# Designing a minibinder against a putative pre-16S rRNA nuclease

The target is a putative pre-16S rRNA nuclease from the Terrabacteria group.

Target sequence: MRLLGLDLGTKTLGVAISDLTLTIANPLTTIRFNEADYDSLLPKIKELVVNEKISKLILGLPKNMNNTIGSRAEETILFKEKLEEYLNMEVVLQDERRSTIEATNYMLEANVSRKKRKQKIDGLAAAIILQTYLDRMKGR

Starting binder: SLAERRDQALAARLLHRHIRAGRRLAAALDAVNAAEPGSPENRRAQRVAQRRKENAERITGQYWIVQDRRREREMREARERQ

All structures and binding outcomes here are computed predictions, and none comes from an experiment.

## The middle of both binder helices

The first mutant combines I19F in binder helix 1 with Y63A in helix 2, and it ranks worse than the start. I19 originally rests against target I128 and Q131, and Y63 against target I121. The mutant has no reliable pose, so crowding at 19 and lost packing at 63 are both only guesses.

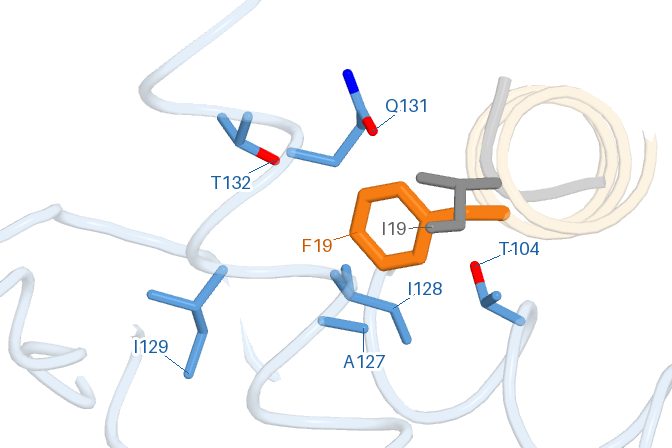
I19F overlaid on the earlier pose near target I128 and Q131, with the old side chain gray, the new one orange and target residues blue. Each close-up shows one of several predicted models, with close polar atoms joined by dashes; some don't hold up in repeat predictions, and the text doesn't count them.

T60L leaves the ranking about the same, so the start remains the working design. T60 meets target L108 and N111. Leucine could suit that partly nonpolar spot, but its placement is uncertain.

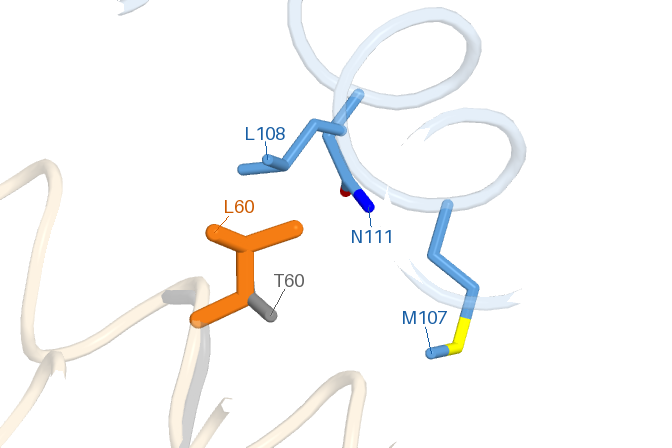
T60L beside target M107, L108 and N111.

Together, G22Y, A56M and Y63I are disfavored by the calculation. G22 grazes target A103 and T104, A56 touches target M107, and Y63 meets target I121. The enlarged residues may lack room, though no dependable model shows it.

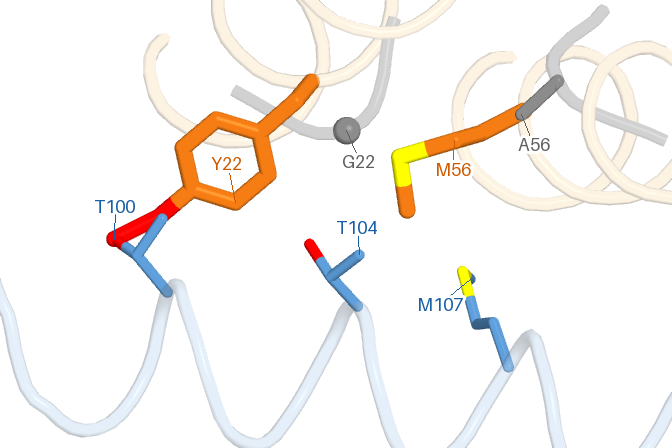
G22Y and A56M near target T100, T104 and M107.

I19H alone is predicted to diminish binding. Its contacts are unresolved, but a polar ring is plausibly a poor substitute for isoleucine beside target I128.

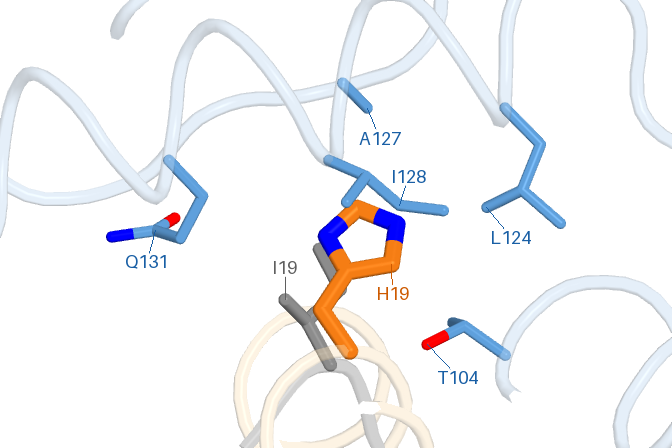
I19H overlaid on the earlier pose, with target A127, I128 and Q131.

A mutant carrying D30K, E57N and R71N ranks worse. E57 lies against target M107, while D30 only brushes target R97, and R71 target R117 and Q119. Every mutation alters charge, and without a trustworthy pose the cause stays open.

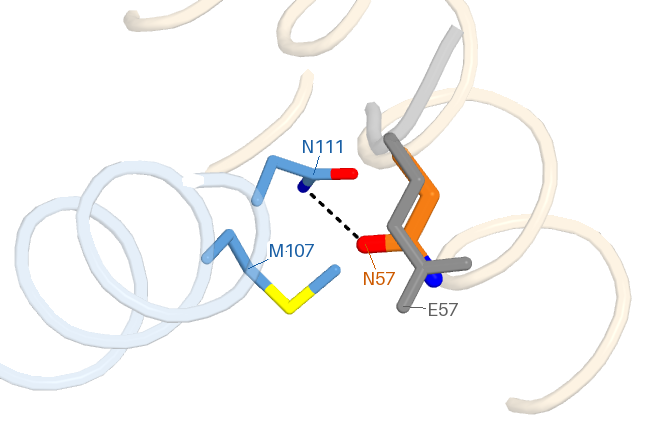
E57N beside target M107 and N111.

With I19V, the binder is predicted to bind more weakly. Valine keeps the branching but loses a carbon, so it may fall short of target I128 and Q131. The geometry is too uncertain to confirm that.

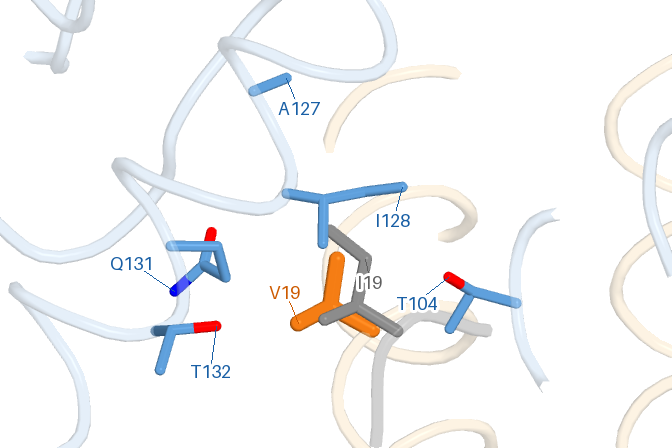
I19V near target A127, I128 and Q131.

The calculation disfavors R13M, I19L and D30Q and cannot place the mutant reliably. R13 and D30 merely skim target I24 and R97, respectively. The I19 mutants collectively suggest that isoleucine's shape matters, although leucine is not tested alone.

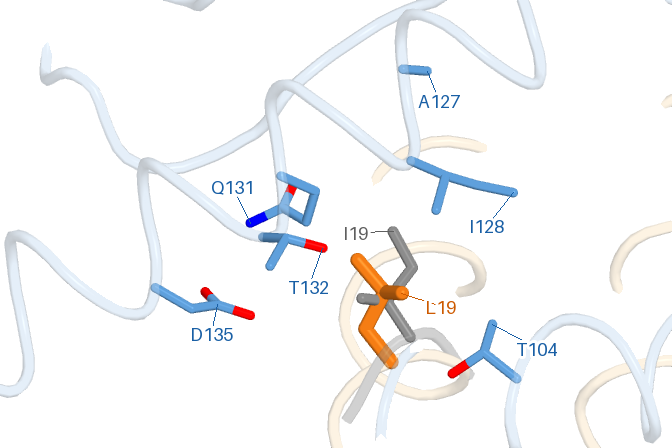
I19L near target I128, Q131 and T132.

L15M with T60L ranks better and becomes the working design. M15 keeps leucine's contact with target P27 and also reaches target I121 and L124, while L60 retains target L108 and N111. Since T60L alone changes little, the longer, flexible methionine probably contributes, perhaps jointly with L60. The gain comes despite lost hydrogen bonds from H16 to target Q131 and from H18 to the backbone of target T104.

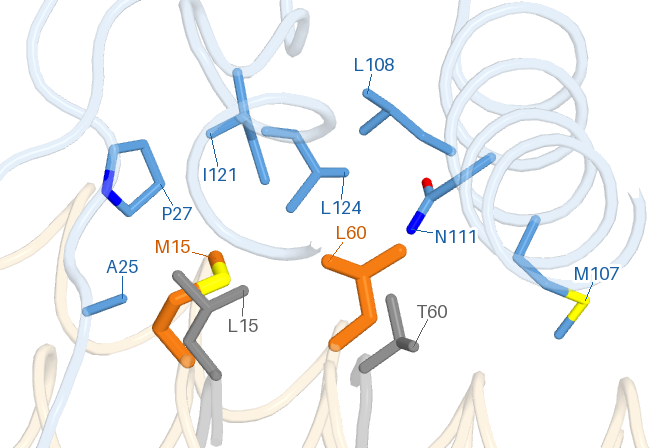
L15M and T60L among target P27, L108, N111, I121 and L124.

## The polar rim and the aromatic positions

R23P makes no appreciable difference to the ranking and is not kept. The salt bridge to target D135 disappears, and proline hardly reaches target S99 and T100. The pose shifts, moving M15 onto target I128 and Q131, which may offset the loss.

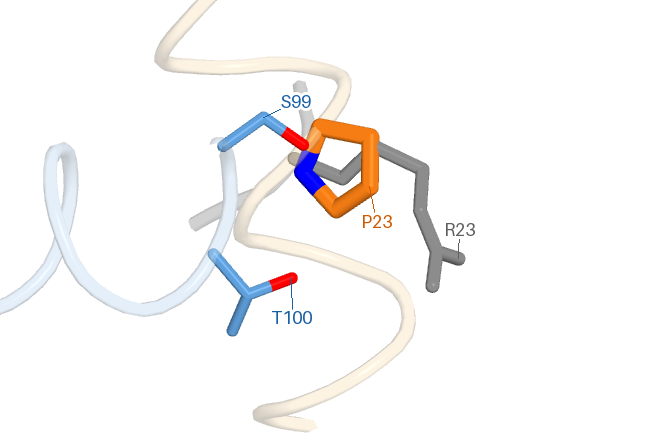
R23P near target S99 and T100, with the old binder overlaid on the new pose.

A12H, E57D and W64Y are predicted to boost binding, and all are carried forward. Where alanine made only glancing contact, H12 leans on target I24 and hydrogen bonds to target Q131. Position 57 trades contact with target M107 for a hydrogen bond to target N111, and position 64 keeps target I121 while exchanging target Q119 for R117. The binder also shifts, so no single mutation earns the credit.

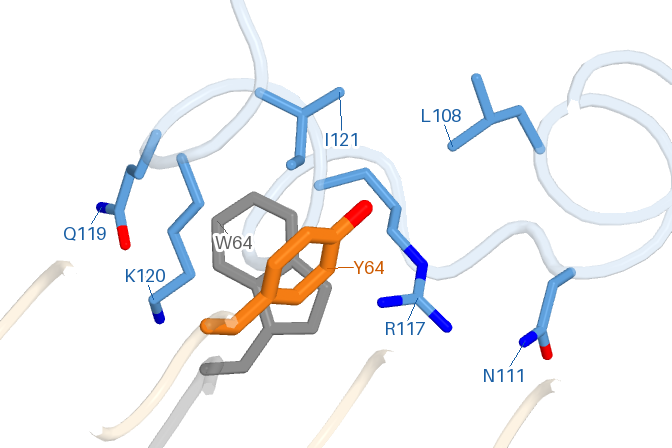
W64Y beside target R117, Q119 and I121.

The combination of H12E, A26L and D68E ranks far worse, with no credible pose. It replaces the histidine bonded to target Q131 and enlarges the alanine against target S99, while D68 has no stable partner to lose. Either of the first two changes could plausibly disturb the fit.

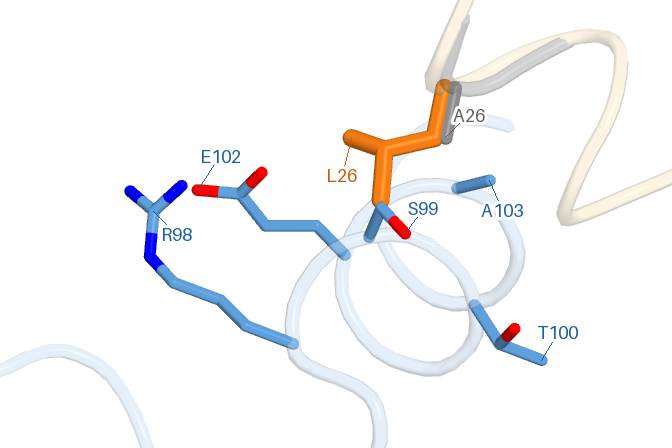
A26L overlaid on the earlier pose, with target S99, T100 and A103.

H18Y, D68G and R71N rank level with the working design and are dropped. H18 hydrogen bonds to target T104 and touches target M107, whereas Y18 meets target I128, possibly an even trade. Neither G68 nor N71 engages the target consistently.

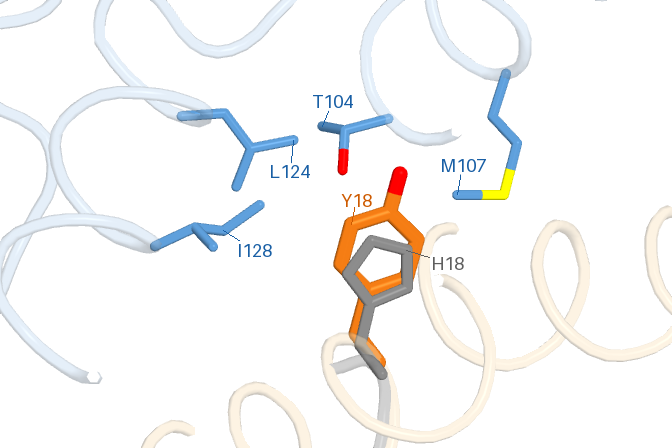
H18Y among target T104, M107 and I128.

R71L is disfavored by the calculation. Arginine only grazes target Q119, and leucine finds no lasting contact. The H18 hydrogen bond to target T104 also goes, but the previous mutant loses it without penalty, so the contacts do not clearly explain this result.

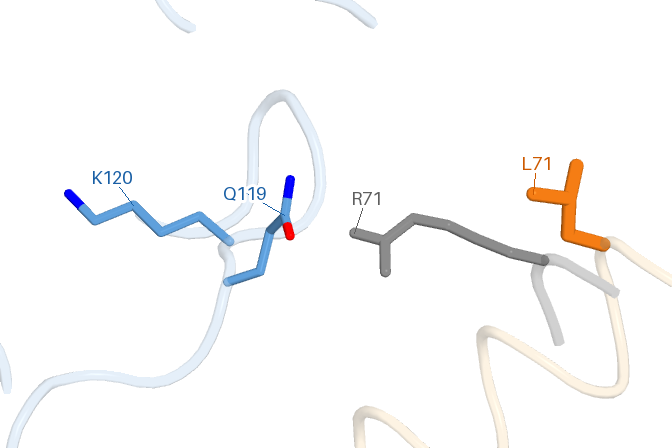
R71L near target Q119 and K120.

With Q8E, H18F and Y64W, the binder is predicted to bind more tightly, making this the working design. F18 replaces the hydrogen bond to target T104 with packing against that residue and still meets target M107, a natural partner for an aromatic ring. W64 retains target I121, and E8 loses a faint contact with target I24. Meanwhile, D57 gains target M107 and a salt bridge to target R114. These contributions cannot be separated.

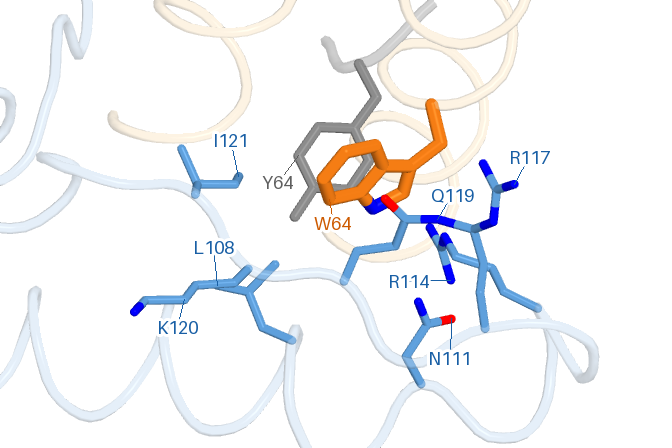
Y64W near target R114, R117 and I121.

M15N, L60Q and W64N rank far worse. M15, now against target P27 and I121, gives way to an asparagine that scarcely reaches the surface. Position 60 leaves target M107 and L108 to hydrogen bond with target N111, and position 64 leaves target I121 for R117. The pose shifts, and the polar amides apparently cannot replace the lost hydrophobic packing.

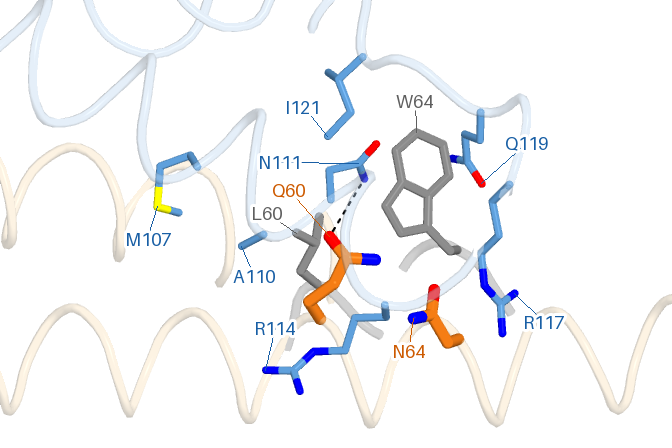
W64N and L60Q near target M107, N111, R117 and I121.

## The two ends of the helix 1 contact face

H12L has little effect on predicted binding and is not adopted. Histidine, now touching target N26, yields to a leucine on target I24. That contact may balance the loss of H16's contact with target Q131 and D57's salt bridge to target R114.

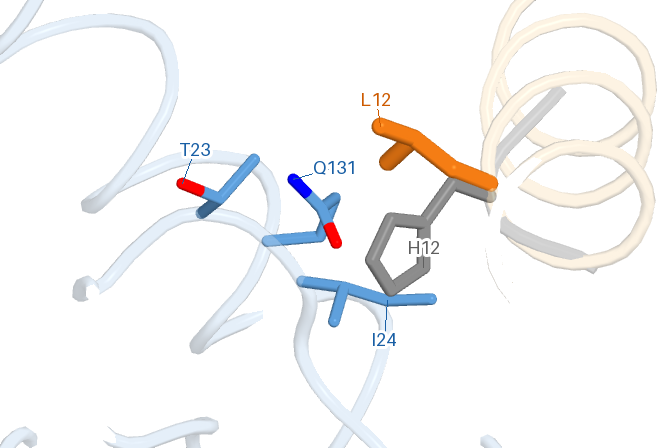
H12L near target I24 and Q131, with the old binder overlaid on the new pose.

On its own, A26L is predicted to diminish binding sharply. Alanine sits against target S99, and the mutant has no convincing placement. The likely reading is that this gap fits a methyl group but not leucine, which could also explain the earlier mutant containing A26L.

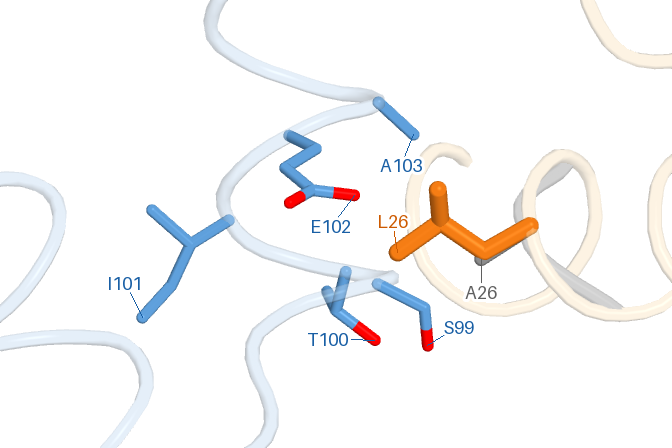
A26L overlaid on the earlier pose, beside target S99, E102 and A103.

H12A is favored by the calculation and joins the working design. It swaps histidine's contact with target N26 for a light touch on target I24 and N26, so added contacts do not explain the gain. Evidently a residue that arrives in a favorable group need not be worth keeping.

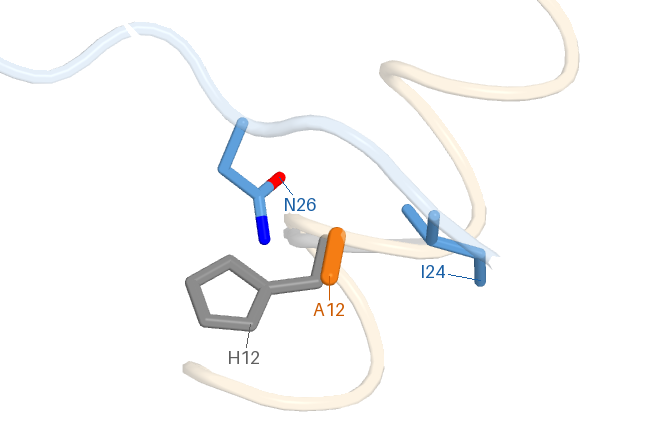
H12A beside target I24 and N26.

L25Y, A26L and D57R together rank far worse. Position 25 loses target A103 and M107, and position 26 loses target S99. R57 gives up target M107 and the hydrogen bond to target N111, only skimming target V112. A26L is very costly alone, so the other mutations cannot be judged individually.

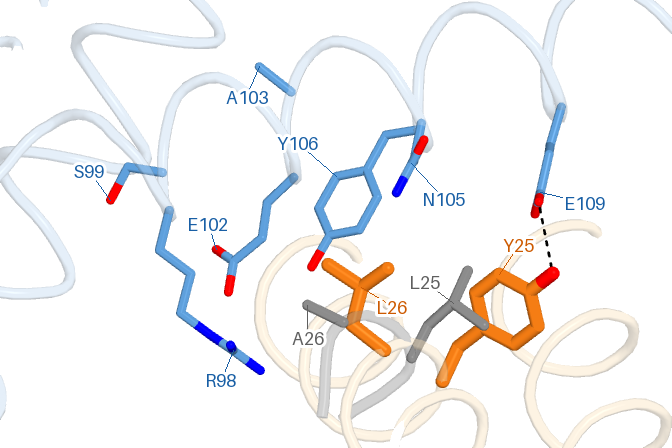
A26L and L25Y near target S99, A103 and Y106.

## What this target wants from a binder

The best design is the one reached with H12A. It ranks far better than the start, has a confidently predicted interface, and carries the net mutations Q8E, L15M, H18F, E57D and T60L.

Final sequence: SLAERRDEALAARLMHRFIRAGRRLAAALDAVNAAEPGSPENRRAQRVAQRRKENADRILGQYWIVQDRRREREMREARERQ

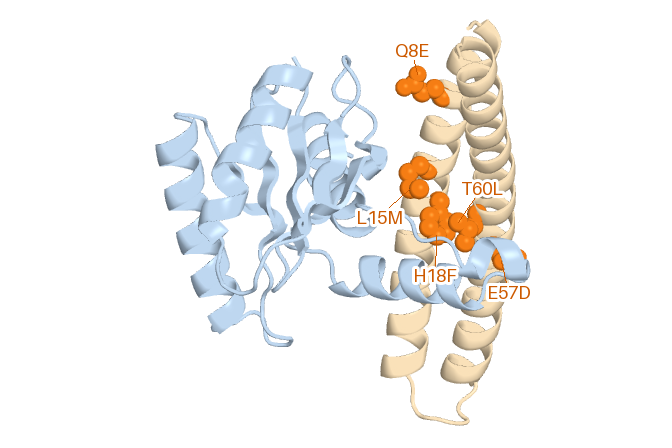
The final complex, with the target pale blue, the binder pale orange and side chains that differ from the start as orange spheres.

The predictions favor a largely hydrophobic face across both binder helices. On helix 1, that means flexible M15 against target P27, I121 and L124, aromatic F18 against target T104 and M107, and branched I19 against target A127, I128 and Q131. Nonpolar L25, A56 and L60 cover the target's A103, M107 and L108, while the rings of Y63 and W64 meet target I121.

Polar contacts border this face. D57 hydrogen bonds to target N111, and R23 pairs with target D135, although that salt bridge appears dispensable. Small alanine is favored at binder positions 12 and 26.

The calculations argue against replacing I19, adding bulk at 26, putting leucine at 71, or making 15, 60 and 64 polar together. Because M15, F18 and D57 each arrive alongside other mutations, their individual value remains an inference.